# Editing a nanobody against an MGMT family protein

The nanobody covers a patch of helices and adjoining loops on its target, an MGMT family protein from the Vibrio harveyi group. Of its three binding loops, CDR1 lies against the helical surface, CDR2 meets a target loop, and CDR3 spans both.

Target sequence: MTKTNWQEILHLLQQSVPEGTITTYGDLSLKFYGHKVGGQAIGTMLGTAVERDSRNVRFTNRVIRNDGQLIKHNGQASQLIKEGIPLKDGRVDLSKANRAELGGCV

Starting nanobody: QLQLVESGGGLVQAGGSMRLSCAASRNIAYLVVGWHRQAPGKQRELVAKISILGTDYADSVKGRFTISRDNTKNTVYLQMNSLKVEDTAVYYCAADNDFTGRTYWGQGTQVTVSS

Folding the sequences together gives this model.
Amino acid sequence: MTKTNWQEILHLLQQSVPEGTITTYGDLSLKFYGHKVGGQAIGTMLGTAVERDSRNVRFTNRVIRNDGQLIKHNGQASQLIKEGIPLKDGRVDLSKANRAELGGCV
Amino acid sequence: QLQLVESGGGLVQAGGSMRLSCAASRNIAYLVVGWHRQAPGKQRELVAKISILGTDYADSVKGRFTISRDNTKNTVYLQMNSLKVEDTAVYYCAADNDFTGRTYWGQGTQVTVSS
Repeated sequence: MTKTNWQEILHLLQQSVPEGTITTYGDLSLKFYGHKVGGQAIGTMLGTAVERDSRNVRFTNRVIRNDGQLIKHNGQASQLIKEGIPLKDGRVDLSKANRAELGGCV
Repeated sequence: QLQLVESGGGLVQAGGSMRLSCAASRNIAYLVVGWHRQAPGKQRELVAKISILGTDYADSVKGRFTISRDNTKNTVYLQMNSLKVEDTAVYYCAADNDFTGRTYWGQGTQVTVSS
């Protein structure tokens, strides 16, 4: 069985998306599946991580939608503002935000 | 798959109290759980919601209704006090998963407030 599950995505966020950075559903989809259309699977893994332990929102709150839109009802906006992430018109300003490097290989 | 089952509805006199329960088949603590109601001939309206951020209420029920949860039982409650005839409706439990955009609904429970 593969390890592409909620534990693996949580581990990636902990290791590669530090305070003051963000990533997107599309960037995570590309990392895990090689394409950007796996957003439902990414959402399922993020939701499962928070289902297992609600404190994991501190990591999943750094994941935003591809257009910078926030995930409602989990304190994401407050956390990102505190971490210095630029917001514009209720969205993360992707042109200015520090986007995490999700790892590469040589 | 998440299943939601409402219970606790029935007939109550105006000024009385009633407690609704929404039992979930899985952990719902990370979801936004709300109570909605639909009176005959009216549109369904949000009454109260609870999430990890806290609670919110419709103005019409503030001070009279309290939403709460017991995560050990995967259950969300709506305590309804000082009931009025206009509170008569079918009450539905809903859970929103903001990570995926999916909403789950229960089948509803009837609350009837008689004068």

Numbering runs sequentially along each chain, without an antibody scheme. All structures and outcomes here are computed, and none has been checked by experiment. Each trial edits the reference, meaning the best design so far, which at first is the starting nanobody.

## Trial 1: N27G

For the binder carrying N27G, predicted association is disfavored relative to the reference. In CDR1, N27 rests against target E51 and hydrogen-bonds to its backbone. The variant cannot be placed reliably, but losing that side chain and loosening the loop with glycine are plausible costs.

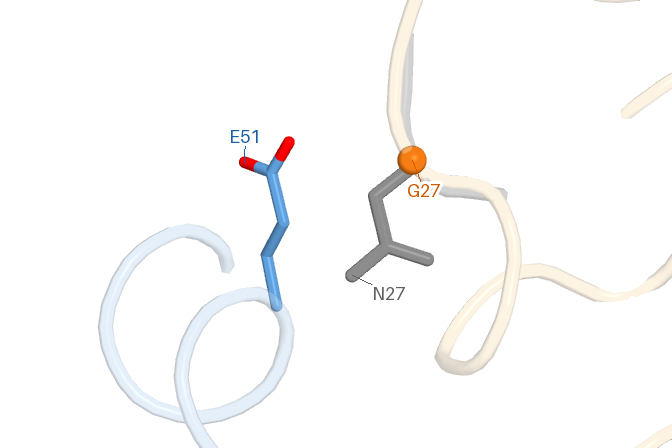
N27G overlaid on the earlier pose near target E51, with the old side chain gray, the new residue orange and the target blue. Throughout, dashed lines are the polar contacts of just the one model drawn; the text follows the consensus of the predictions, so the two can differ.

## Trial 2: N27Y and D98E

The binder with N27Y and D98E is predicted to underperform the reference by far. A bulky ring replaces the amide beside target E51, while CDR3's acidic residue against target H73 grows longer. No dependable pose emerges, and the two effects cannot be separated here.

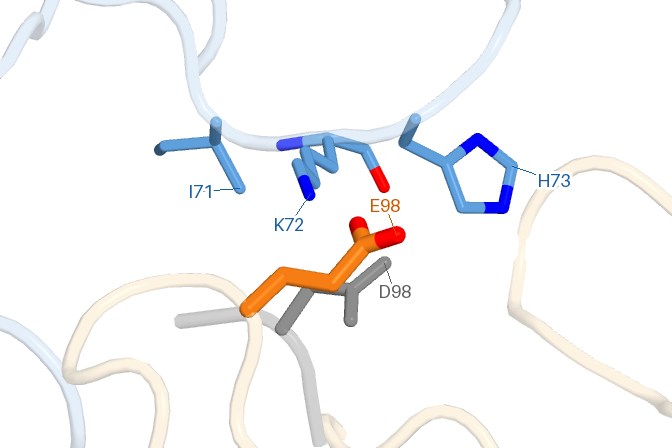
D98E with target I71, K72 and H73.

## Trial 3: R26N and Y30T

Modelling R26N with Y30T suggests much poorer binding. In the reference's CDR1, R26 forms a salt bridge with target E51, and Y30 covers helix residues G47, V50 and E51. Losing the charge or the broad ring could each matter, though the variant's position is uncertain.

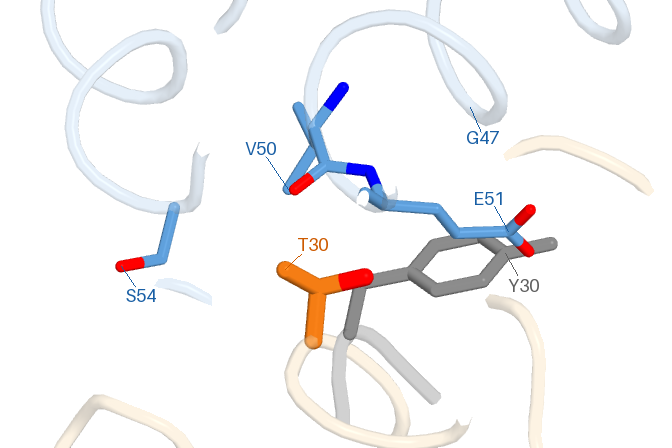
Y30T with target G47, V50, E51 and S54.

## Trial 4: L53F and T100Q

The variant with L53F and T100Q is expected to lose much of its affinity. Binder L53, in CDR2, lies along target H73, N74 and G75, while T100, in CDR3, sits against target G43. Both replacements are larger, so crowding is possible, but there is no trustworthy pose to confirm it.

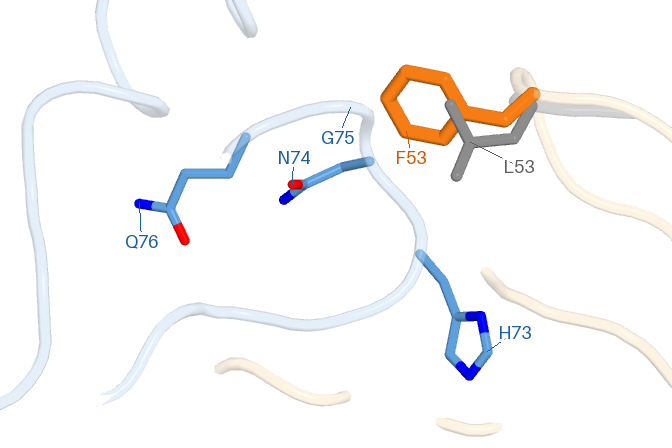
L53F overlaid on the earlier pose, with target H73, N74, G75 and Q76.

## Trial 5: D98E and T100I

For the binder carrying D98E and T100I, predicted association is favored over the reference. Binder E98 keeps its backbone hydrogen bond to target R65. It now also touches I71 and hydrogen-bonds to the backbone of K72 and H73 and to the H73 side chain. Glutamate's extra methylene probably brings the carboxylate within reach of this loop. Binder K49 gains a hydrogen bond to H73 too.

Binder I100 rests on target Q40 and G43, in this model without the backbone bond that T100 makes to Q40. This trial alone cannot divide the credit, and both edits carry forward.

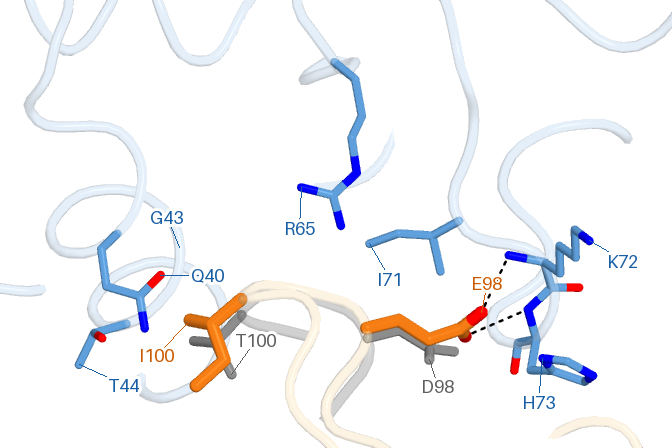
D98E and T100I with target Q40, G43, T44, R65, I71, K72 and H73.

## Trial 6: L53V

The binder with L53V is predicted to outbind the reference. The smaller valine touches target H73 and N74 just as leucine does, so local contacts do not explain the gain. Over in CDR1, N27 regains its hydrogen bond to the backbone of target E51, perhaps reflecting a small shift in seating. L53V joins the reference.

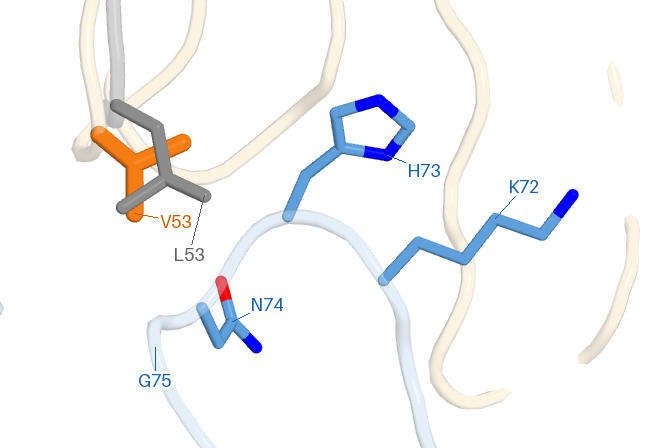
L53V with target K72, H73, N74 and G75.

## Trial 7: I52Y and E98L

Modelling I52Y with E98L suggests far poorer binding. Leucine cannot supply the side-chain hydrogen bonds that E98 makes to target K72 and H73, and tyrosine adds bulk to CDR2 where I52 meets target N74. Either could be responsible, and the variant has no convincing placement.

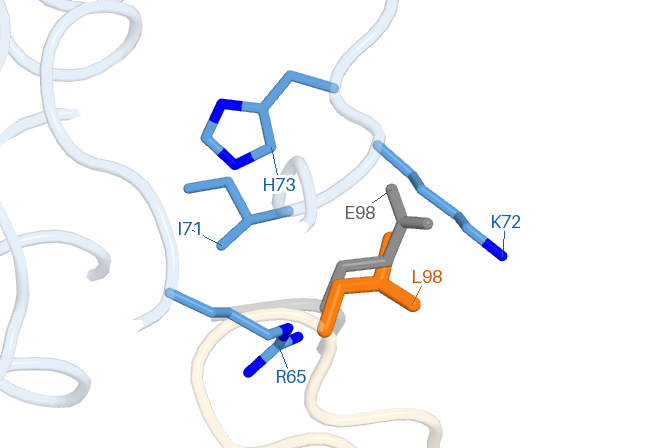
E98L with target R65, I71, K72 and H73.

## Trial 8: F99Y

The F99Y variant is expected to lose affinity. In CDR3, F99 nestles among target G43, L46, G47, V50 and I71, with its backbone hydrogen-bonded to Y25. Tyrosine keeps all of this and adds a hydrogen bond to target N74. Burying a hydroxyl in such a nonpolar pocket may cost more than the new bond repays.

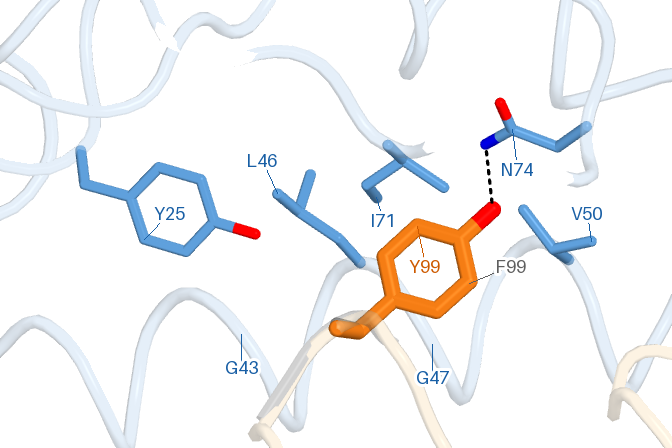
F99Y with target Y25, G43, L46, G47, V50, I71 and N74.

## Trial 9: I52L

With I52L, the binder's modelled association is favored over the reference. I52 sits against target N74, whereas L52 only grazes V50, S54, V57, H73 and N74. Moving the side-chain branch away from the backbone might ease CDR2's fit, but these faint contacts offer no clear explanation. I52L is kept.

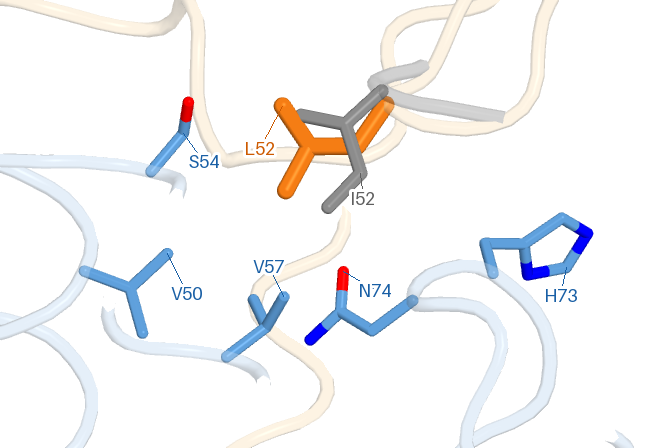
I52L with target V50, S54, V57, H73 and N74.

## Trial 10: E98H

The binder with E98H underperforms the reference in the prediction. Histidine retains the backbone bond to target R65 and contact with I71 and H73, but loses the hydrogen bonds to K72 and H73. Binder K49, S51 and V53 also lose their contacts with H73, suggesting that glutamate helps hold this target residue against CDR2.

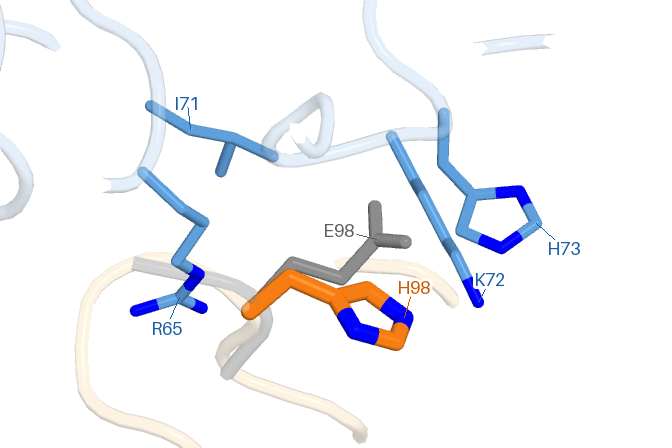
E98H with target R65, I71, K72 and H73.

## Trial 11: E98H and F99Y

Modelling E98H with F99Y suggests poorer binding. Binder H98 keeps its contacts with target R65 and I71 but loses K72 and H73. Y99 hydrogen-bonds to target N74, and binder S51 gains a bond to the H73 backbone. These additions apparently cannot rescue two edits that are each unfavorable alone.

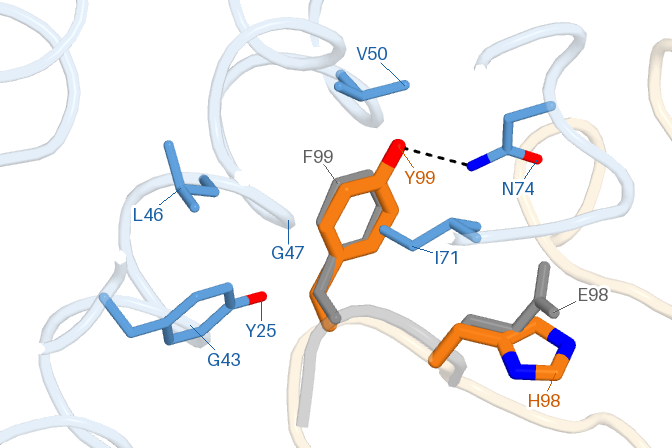
F99Y and E98H with target Y25, G43, L46, G47, V50, I71 and N74.

## Trial 12: F99Y

The F99Y variant, now built on a reference containing L52, is expected to lose affinity. The ring stays in its pocket and the residue hydrogen-bonds to target T60 and N74, but its backbone bond to Y25 disappears. Even with polar partners available, the hydroxyl seems a poor trade.

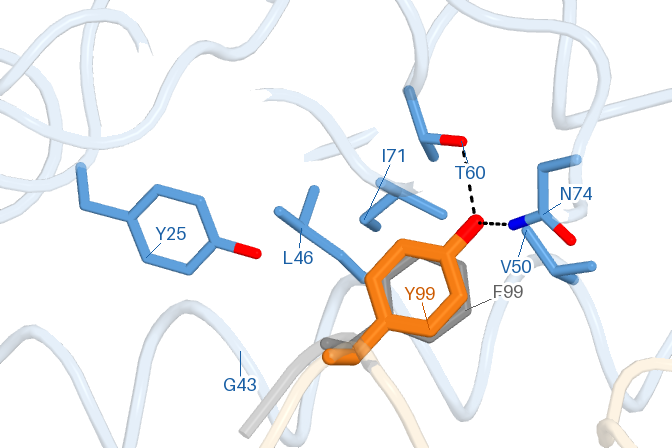
F99Y with target Y25, G43, L46, V50, T60, I71 and N74.

## Trial 13: E98Y and F99Y

For the binder carrying E98Y and F99Y, predicted association is strongly disfavored relative to the reference. Y98 touches target I71 and H73 without glutamate's hydrogen bonds to that loop, and binder K49 and S51 let go of H73. Target N74 gains a bond from Y99 and contact with L52. The lost polar network probably compounds the cost of the hydroxyl at 99.

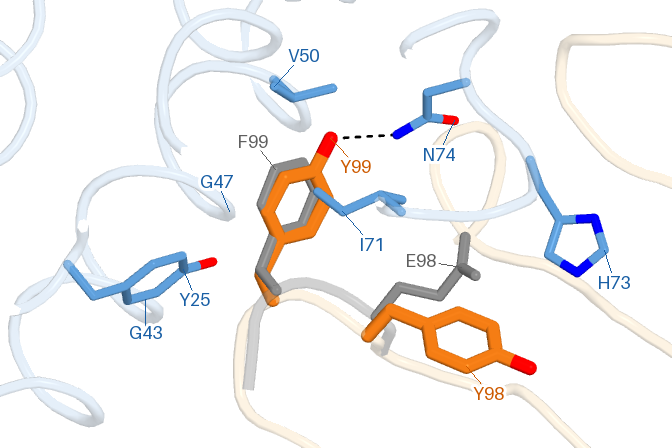
F99Y and E98Y with target Y25, G43, G47, V50, I71, H73 and N74.

## Trial 14: R26Y and F99L

The binder with R26Y and F99L is predicted to fall far short of the reference. Tyrosine cannot form R26's salt bridge with target E51, and leucine may underfill the pocket that F99 occupies. With no reliable pose, both explanations remain inferences.

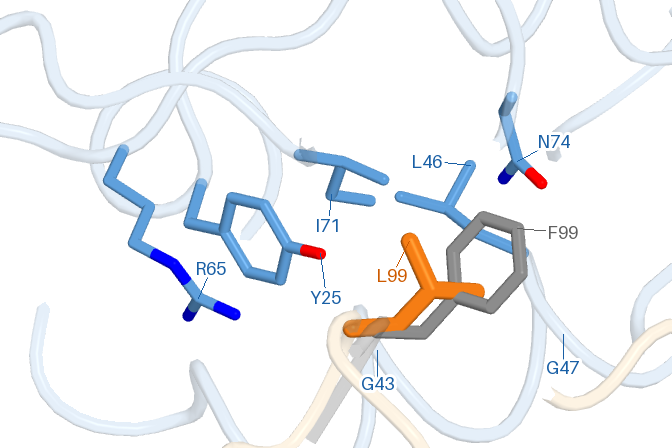
F99L overlaid on the earlier pose, with target Y25, G43, L46, G47, R65, I71 and N74.

## Trial 15: Y30N and V32S

Modelling Y30N with V32S suggests much poorer binding. In CDR1, N30 still touches target V50 and E51, but hydrogen-bonds to the G47 backbone instead of lying over that residue. S32 touches target H73 as valine does, while binder K49's hydrogen bond to H73 becomes a simple contact. The smaller polar pair probably buries these surfaces less well.

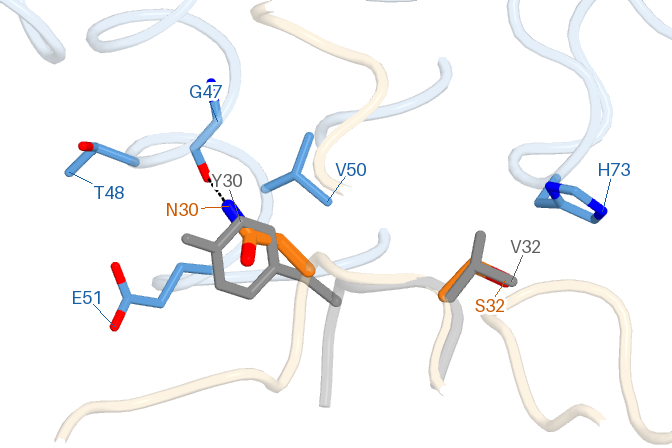
Y30N and V32S with target G47, T48, V50, E51 and H73.

## Trial 16: Y30D and F99L

The variant with Y30D and F99L is expected to lose affinity sharply. Both rings covering target G47 and V50 are removed, and aspartate could be repelled by target E51. The binder's placement is too uncertain to show new contacts, and neither edit is isolated.

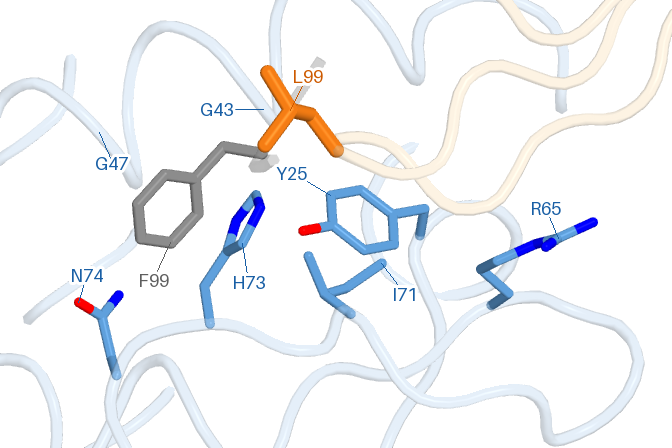
F99L with target Y25, G43, G47, R65, I71, H73 and N74.

## Trial 17: I100T

For the binder carrying I100T, predicted association is about on par with the reference. In these models, either residue touches target G43 and hydrogen-bonds to Q40 through its own backbone. Since undoing T100I changes little, D98E probably accounts for the gain in trial 5. The reference keeps I100.

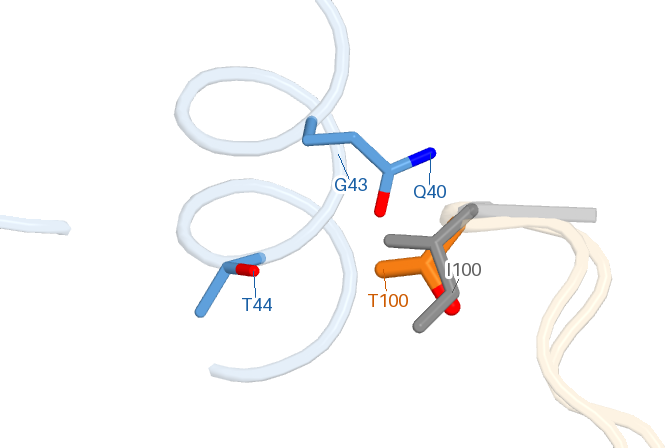
I100T with target Q40, G43 and T44.

## The resulting design

The best design is the one from trial 9, carrying I52L, L53V, D98E and T100I. It is predicted to bind far better than the start, with moderate confidence in the modelled interface.

Final nanobody: QLQLVESGGGLVQAGGSMRLSCAASRNIAYLVVGWHRQAPGKQRELVAKISLVGTDYADSVKGRFTISRDNTKNTVYLQMNSLKVEDTAVYYCAADNEFIGRTYWGQGTQVTVSS

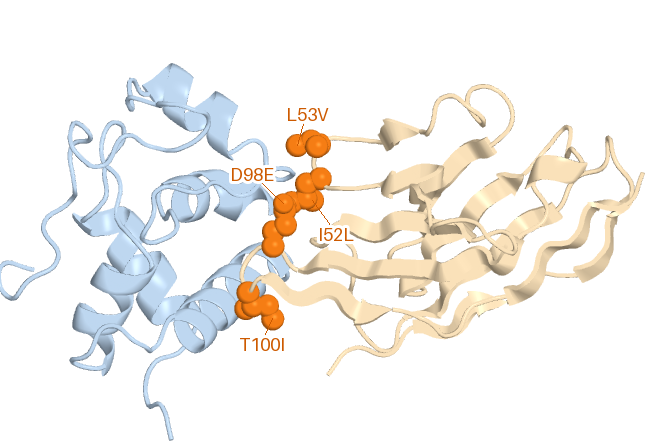
The final complex, with the target pale blue, the binder pale orange and the side chains that differ from the start as orange spheres.

## What this target wants from a binder

The predictions favor a CDR3 with a polar anchor beside a nonpolar one. Glutamate at binder position 98 hydrogen-bonds to the target loop at K72 and H73, with support from binder K49. Phenylalanine at 99 fills the pocket formed by target G43, L46, G47, V50 and I71. Position 100 accepts threonine or isoleucine.

In CDR2, the models prefer aliphatic side chains, leucine at 52 and valine at 53. In CDR1, they favor asparagine at 27 and, on the evidence of paired edits only, a positive charge at 26 facing target E51, an aromatic ring at 30 and valine at 32.

The clearest things to avoid are glycine at 27, histidine at 98 and tyrosine at 99. Designs with leucine or tyrosine at 98, leucine at 99, or rings at 27, 52 or 53 also fare poorly, though always alongside another edit. An added hydrogen bond does not by itself improve predicted binding: polar groups appear useful at the target's H73 loop and costly in the neighboring nonpolar pocket.